The most distinctive feature of this site is a helical arginine that draws a cluster of acidic side chains from the antibody. It belongs to an ATP-dependent transcriptional regulator from Desulfitobacterium, possibly shown here as a single domain. The binder is an antibody Fv, with a heavy (VH) and a light (VL) chain. Structures and binding outcomes alike are computed, and nothing here has been measured.

Target sequence: MNFPADQNRGIQSLTYREKEVLRLRVKGYSSKKIAAVLTIEITTVRTHLKHIHSKLGVSSQTKLIQFVHKMHI
Starting binder: VH: EVQLLESGPGLVKPSQTLSLTCTVSGGSVSDEDYIWSWIRQHPGKGLEWIGYIYDDGDTKYNPSLKSRVAMSVDTSKNQFSLTLSSVTAADTAVYYCARSNIYTRASIIWGQGTLVTVSS VL: DIQMTQSPSSLSASVGDRVTIACRASQSINNKLNWYQQKPGKAPKLLIYAASNLPSGVPSRFSGSGSGTDFTLTISSVRPEDFATYFCQQRKAMPKTFGQGTKVDIK

The two are predicted to dock like this:
Amino acid sequence: MNFPADQNRGIQSLTYREKEVLRLRVKGYSSKKIAAVLTIEITTVRTHLKHIHSKLGVSSQTKLIQFVHKMHI
Amino acid sequence: EVQLLESGPGLVKPSQTLSLTCTVSGGSVSDEDYIWSWIRQHPGKGLEWIGYIYDDGDTKYNPSLKSRVAMSVDTSKNQFSLTLSSVTAADTAVYYCARSNIYTRASIIWGQGTLVTVSS
Amino acid sequence: DIQMTQSPSSLSASVGDRVTIACRASQSINNKLNWYQQKPGKAPKLLIYAASNLPSGVPSRFSGSGSGTDFTLTISSVRPEDFATYFCQQRKAMPKTFGQGTKVDIK
Repeated sequence: MNFPADQNRGIQSLTYREKEVLRLRVKGYSSKKIAAVLTIEITTVRTHLKHIHSKLGVSSQTKLIQFVHKMHI
Repeated sequence: EVQLLESGPGLVKPSQTLSLTCTVSGGSVSDEDYIWSWIRQHPGKGLEWIGYIYDDGDTKYNPSLKSRVAMSVDTSKNQFSLTLSSVTAADTAVYYCARSNIYTRASIIWGQGTLVTVSS
Repeated sequence: DIQMTQSPSSLSASVGDRVTIACRASQSINNKLNWYQQKPGKAPKLLIYAASNLPSGVPSRFSGSGSGTDFTLTISSVRPEDFATYFCQQRKAMPKTFGQGTKVDIK
């Protein structure tokens, strides 16, 4: 299984908090539910999601979930 | 495939409240990937951003209009709406609704626009 | 508010001409500038985002350049369908503000 090197570096560039947000998002959690679970503001969740999408090069929740499934994470 | 259509009265009297609705087809106002905006175009003044609303009802408004503007989302009708109170002739414009992707700026969809005239 | 000033306010061009339109911001907006094309009776259409990037489906004769305060939209060889009004918009700060527009007419 060959993954592009840029996508691997994207995942490695996520902060601890971004990984927490990503994990909950992949489970199908809304931004509001992520904020509640992590006890942070919804605006902070949205900022994390913007960074995740930028670092991973994906533009939608559907593509984000597909990306994570491809990476067997 | 996603289409946005503005509806509402074309003529509003001064001091009244302007109300507009944007009906979304081919997509959903509940989609967290997007924000839903109102923009207006004045004769001779050009384009002015009014505000946007998230799927959960959270808003950002232009400070010049904040005291008079309200926006809402109706997920059961797949619509989002604008009200602007205490209108004057300066509020005469073509009003557009629009959808933007939160994560990239390569994607924006505009409605066709609806003219609202404020006149006695 | 960040003021956006376009120049010229209008211009006339012949098919095949190179057209340039300038947009200046009252303070730095980095590369957070969009260009829109608007034909009479129609909504604006996104033409350029992040100062220089073309969305899918926009012809390659359109290009954008600049960063900071000074930006340019270029049409390398004007076609009949390009006669329209063009607007810049900054996305750096709220409220998101637009230039006054540049009307490109047939000569």

Numbering runs sequentially along each chain. The arginine is target Arg46. In the starting model, VH Asp56 and Asp58 in CDR-H2 both form salt bridges with it, and VH Tyr54 packs against it. In CDR-H1, VH Glu32 pairs with target Arg25 and hydrogen-bonds to Ser31, while VH Asp33 reaches Ser60 and Gln61. In CDR-H3, VH Asn101 hydrogen-bonds to the backbone of target Ser59, Ile102 packs on Lys50, and Tyr103 lies over Leu49, Lys50 and His53. This binder is the first parent sequence.

## Trial 1: VL Lys96Leu

This swap in CDR-L3 replaces a long, charged side chain with a greasy one. Lys96 has no steady contact with the target.

The binder is altered by Lys96Leu, and its predicted grip on the target is thereby loosened. The parent sequence stays. The variant has no trustworthy modelled placement, and the old contacts don't explain the loss.

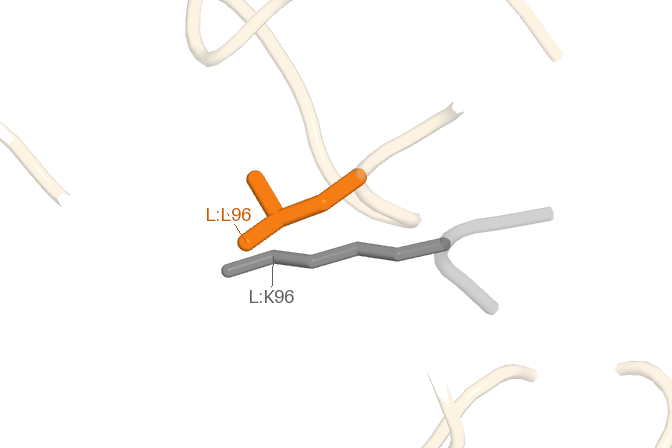
VL Lys96Leu, with the old side chain in gray and the new one in orange; no target residue (blue) is close enough to be drawn. These views use one predicted model apiece and draw its polar contacts as dashes; a bond that most other predictions lack is treated as absent in the text.

## Trial 2: VH Glu32Asp

Glu32, in CDR-H1, forms a salt bridge with target Arg25, packs on Ser30, and hydrogen-bonds to both the side chain and the backbone of Ser31. Aspartate keeps the negative charge on a shorter side chain.

What Glu32Asp does to predicted binding is weaken it, so glutamate stays. The model gives no reliable view of the new contacts. The likely reason is reach: the charge remains, but on a shorter arm.

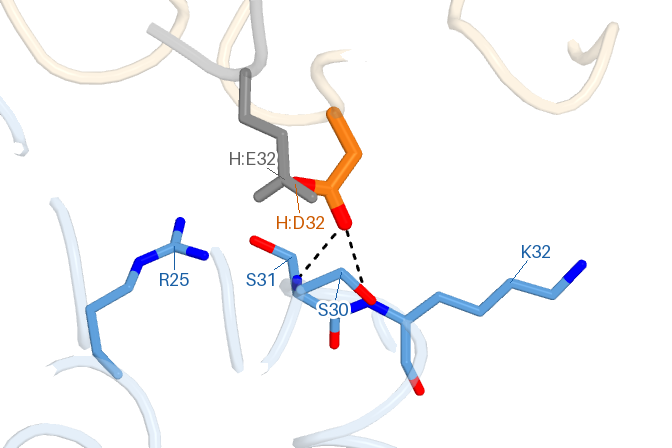
VH Glu32Asp beside target Arg25, Ser30, Ser31 and Lys32.

## Trial 3: VH Asp33Asn/Tyr54Met/Tyr103Gly

Three contact residues change together. Asp33 packs on target Ser60 and hydrogen-bonds to the backbone of Gln61; Tyr54 packs on Arg46; Tyr103 covers Leu49, Lys50 and His53.

Carrying all three swaps, the binder is predicted to bind much worse than the parent sequence, which is kept. No dependable pose emerges. Losing two aromatic rings and a negative charge probably hurts, but the variant cannot say which swap matters most.

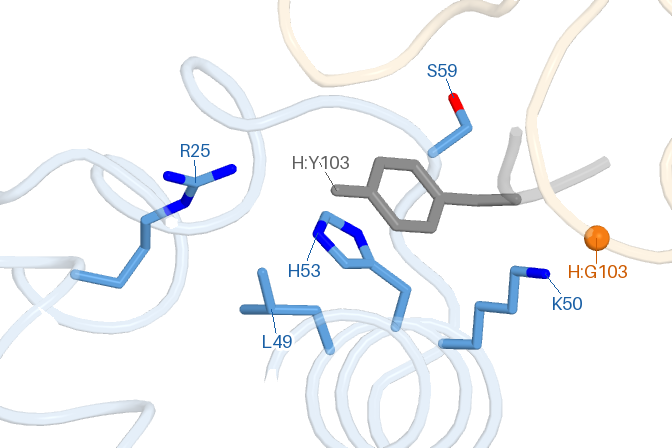
VH Tyr103Gly, laid onto the earlier design's pose, near target Arg25, Leu49, Lys50, His53 and Ser59.

## Trial 4: VH Asp33Ser

Here Asp33 changes alone. Its contacts are the packing on target Ser60 and the hydrogen bond to the backbone of Gln61. Serine is smaller and uncharged, though still polar.

The binder's predicted grip is loosened by Asp33Ser, and the aspartate is retained. The new contacts can't be read with confidence. Serine's shorter side chain may not reach as aspartate does.

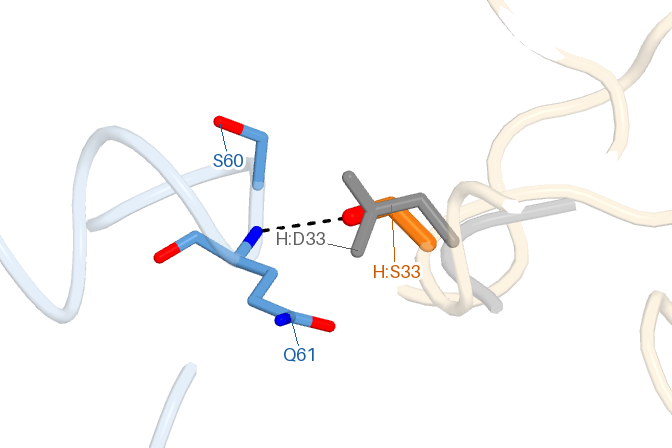
VH Asp33Ser beside target Ser60 and Gln61.

## Trial 5: VH Tyr103Ser

Tyr103 sits in CDR-H3 and packs on target Leu49, Lys50 and His53. Serine keeps a hydroxyl but removes the ring.

Tyr103Ser is predicted to weaken binding, and the parent sequence stands. The variant's placement is too uncertain to show what serine touches. The probable cost is the broad aromatic surface that covered three target side chains.

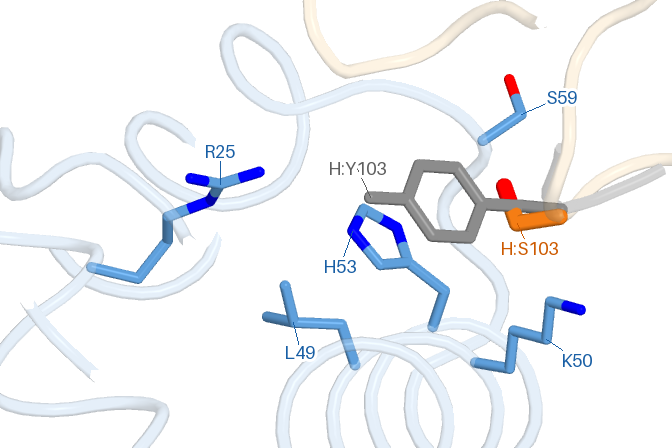
VH Tyr103Ser, laid onto the earlier design's pose, near target Arg25, Leu49, Lys50, His53 and Ser59.

## Trial 6: VH Glu32Gln

This variant returns to the partner of target Arg25 and Ser31. Glutamine nearly matches glutamate in size and can still hydrogen-bond, but it carries no charge.

Carrying Glu32Gln, the binder is predicted to bind far worse than the parent sequence, so Glu32 remains. The interface isn't modelled reliably. With size almost unchanged, the missing charge opposite Arg25 is the likeliest cause.

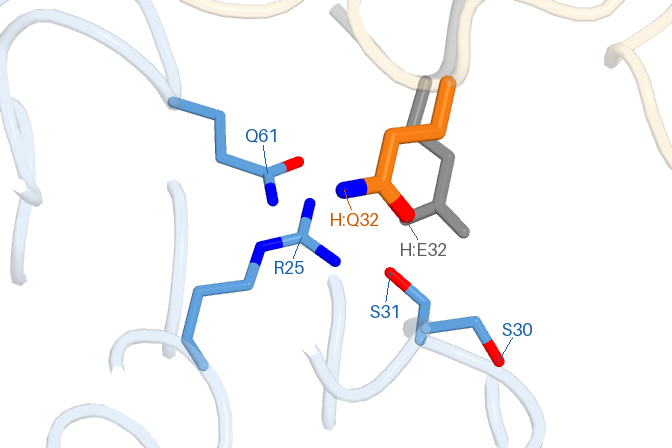
VH Glu32Gln, laid onto the earlier design's pose, near target Arg25, Ser30, Ser31 and Gln61.

## Trial 7: VH Tyr54Asn/Tyr103Phe/Thr104Val

Tyr54 packs on target Arg46 and Tyr103 on Leu49, Lys50 and His53, while Thr104 only grazes Ser59. The swaps remove one ring, strip the hydroxyl from another, and replace a polar residue with a greasy one.

With these three swaps, the predicted grip on the target is greatly loosened. None is carried forward, and no firm set of new contacts can be described. Less aromatic surface over Arg46 may contribute, but the three effects can't be separated.

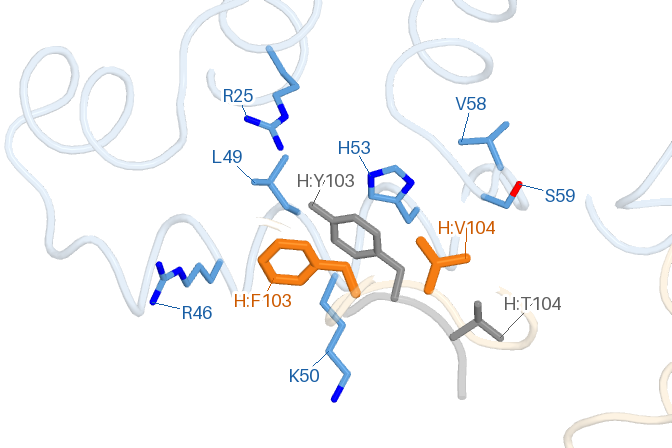
VH Tyr103Phe and Thr104Val near target Arg25, Arg46, Leu49, Lys50, His53, Val58 and Ser59.

## Trial 8: VH Asp56Leu

Asp56, in CDR-H2, forms one of the two salt bridges with target Arg46. Leucine is larger, greasy and uncharged.

What Asp56Leu does to predicted binding is weaken it severely. Aspartate stays, and the model offers no settled position for leucine. Leucine cannot replace the charge pairing with Arg46, which plausibly accounts for the drop.

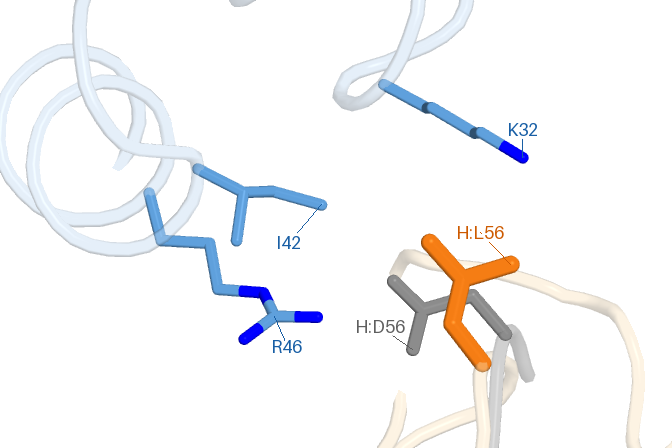
VH Asp56Leu beside target Lys32, Ile42 and Arg46.

## Trial 9: VH Glu32Met

Methionine is a long side chain like glutamate, but without its charge. The contacts at stake are again the salt bridge with target Arg25, the packing on Ser30 and the hydrogen bonds to Ser31.

Carrying Glu32Met, the binder is predicted to bind far worse than the parent sequence, which is unchanged. Its pose is unresolved. Length alone doesn't seem to suffice here; the lost negative charge is the simplest explanation.

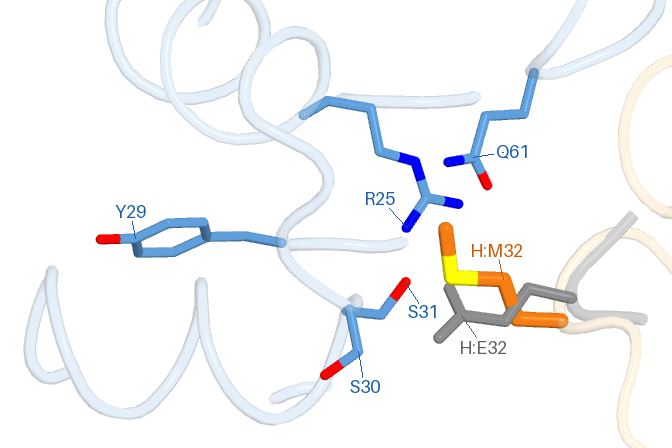
VH Glu32Met, laid onto the earlier design's pose, near target Arg25, Tyr29, Ser30, Ser31 and Gln61.

## Trial 10: VH Thr59Ser

Thr59 lies in CDR-H2, close in sequence to the acidic pair, but makes no steady contact with the target. Serine removes one methyl group and keeps the hydroxyl.

The binder is altered by Thr59Ser, and its predicted grip is thereby tightened. Ser59 joins the parent sequence. It makes no steady target contact either, so the contacts don't explain the gain.

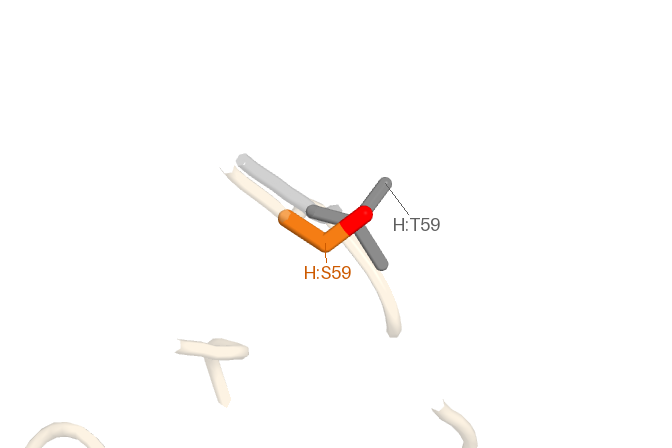
VH Thr59Ser, with no target residue close enough to be drawn.

## Trial 11: VH Ile102Gln/Thr104His and VL Pro55Gln

Two swaps fall in CDR-H3 and one in CDR-L2. Ile102 packs on target Lys50, Thr104 now packs on Ser59, and VL Pro55 has no steady contact.

Together, the three swaps are predicted to strengthen binding, and all are carried forward. Gln102 only brushes Lys50, His104 still packs on Ser59, and VL Gln55 has no steady contact. The listed contacts show no clear source for the gain, and no single swap can claim it.

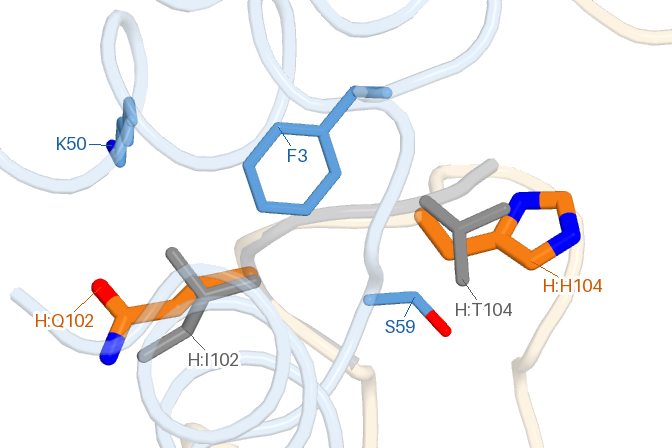
VH Thr104His and Ile102Gln near target Phe3, Lys50 and Ser59.

## Trial 12: VH Asn101Glu

Asn101, in CDR-H3, hydrogen-bonds to the backbone of target Ser59. Glutamate is longer and negatively charged.

Carrying Asn101Glu, the binder is predicted to bind worse than the parent sequence, so asparagine is kept. Glu101 makes no steady contact, and neighbouring Tyr103 loses its packing on Ser59. The longer, charged side chain appears to fit this spot poorly.

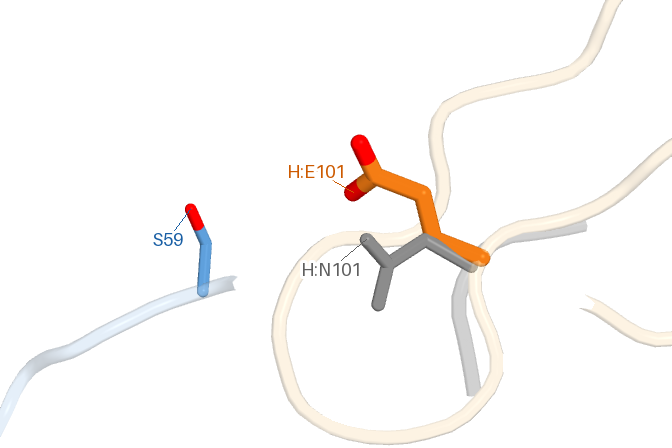
VH Asn101Glu beside target Ser59.

## Trial 13: VH Asp56Arg

This swap reverses the charge at one of the residues paired with target Arg46.

The predicted grip is greatly loosened by Asp56Arg, and Asp56 stays. Arg56 packs on target Lys32 and Ile42, leaving its positive charge near that of Lys32. Gained packing doesn't make up the deficit; losing an attraction and adding a repulsion probably explains it.

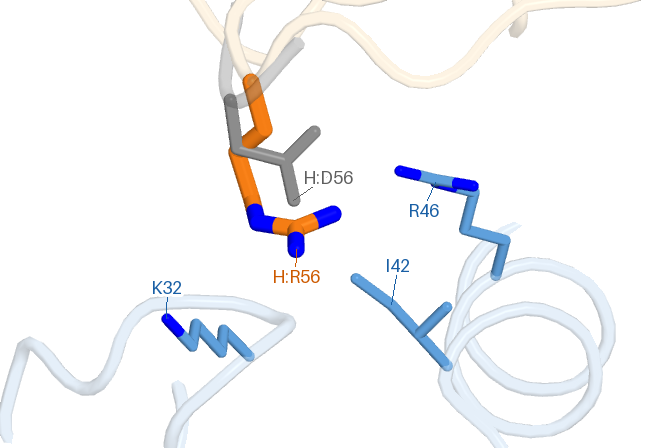
VH Asp56Arg beside target Lys32, Ile42 and Arg46.

## Trial 14: VH Ala106Ile

Ala106, in CDR-H3, makes no steady contact with the target. Isoleucine is considerably larger and just as nonpolar.

What Ala106Ile does to predicted binding is strengthen it, and Ile106 enters the parent sequence. It packs on target Met1, as do VH His104 and VL Tyr49. Tyr103 gains a hydrogen bond to Arg25 but gives up its packing on Lys50, and His104 leaves Ser59. Added nonpolar surface against Met1 is the likely benefit.

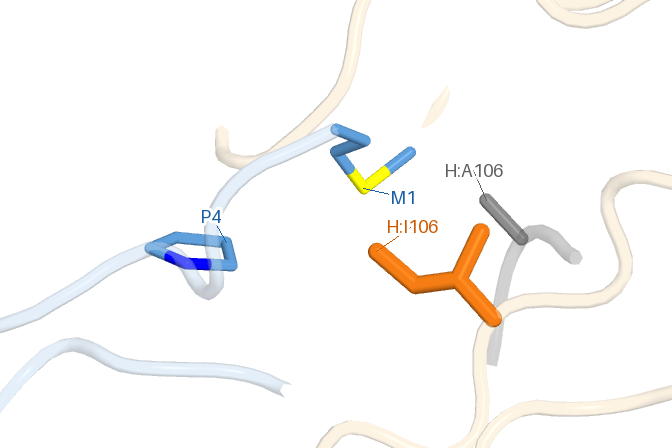
VH Ala106Ile near target Met1 and Pro4.

## Trial 15: VL Lys96Leu

The CDR-L3 swap is tried again, now in the altered parent sequence. Lys96 still has no steady target contact.

Carrying Lys96Leu, the binder is predicted to bind about as well as the parent sequence, and the swap is not adopted. Leu96 touches nothing steadily, although VH Ile106 now also packs on target Phe3. That extra contact brings no clear predicted gain.

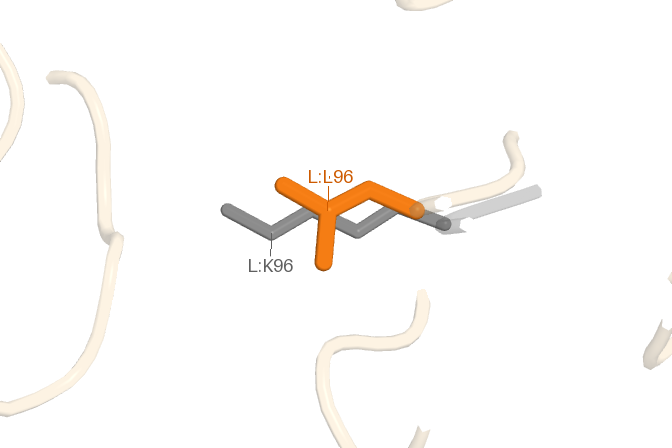
VL Lys96Leu, with no target residue close enough to be drawn.

## The resulting binder

The best design is the one from trial 14. It carries VH Thr59Ser, Ile102Gln, Thr104His and Ala106Ile with VL Pro55Gln, and is predicted to bind far better than the starting binder.

Final binder: VH: EVQLLESGPGLVKPSQTLSLTCTVSGGSVSDEDYIWSWIRQHPGKGLEWIGYIYDDGDSKYNPSLKSRVAMSVDTSKNQFSLTLSSVTAADTAVYYCARSNQYHRISIIWGQGTLVTVSS VL: DIQMTQSPSSLSASVGDRVTIACRASQSINNKLNWYQQKPGKAPKLLIYAASNLQSGVPSRFSGSGSGTDFTLTISSVRPEDFATYFCQQRKAMPKTFGQGTKVDIK

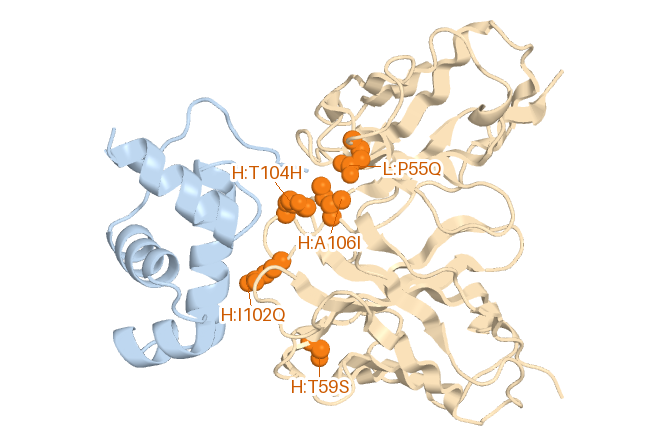
The whole final complex, with the target in pale blue, the binder in pale orange, and the side chains that differ from the start as orange spheres.

## What this target wants from a binder

The predictions favor negative charge opposite the target's arginines. At VH 32, facing Arg25, glutamate is preferred: a shorter acid and two uncharged side chains of similar length all do worse. At VH 56, facing Arg46, aspartate outperforms both leucine and arginine. Asp58 makes a similar salt bridge but is untested.

VH 33 favors aspartate over serine near Ser60 and Gln61, and VH 101 favors asparagine over glutamate at the Ser59 backbone. VH 103 needs more than serine offers, and tyrosine's ring is the likely asset. Tyr54 packs on Arg46, but its value is unproven because it changed only alongside other residues.

Around Met1, the predictions favor nonpolar bulk at VH 106. VH His104 and VL Gln55 also touch Met1 in the final model, though their separate contributions are unknown. VL 96 is a poor lever, since the same swap hurts in one parent sequence and does nothing clear in another.

Above all, avoid removing or reversing the acidic charges, and avoid trading Tyr103 for a small side chain.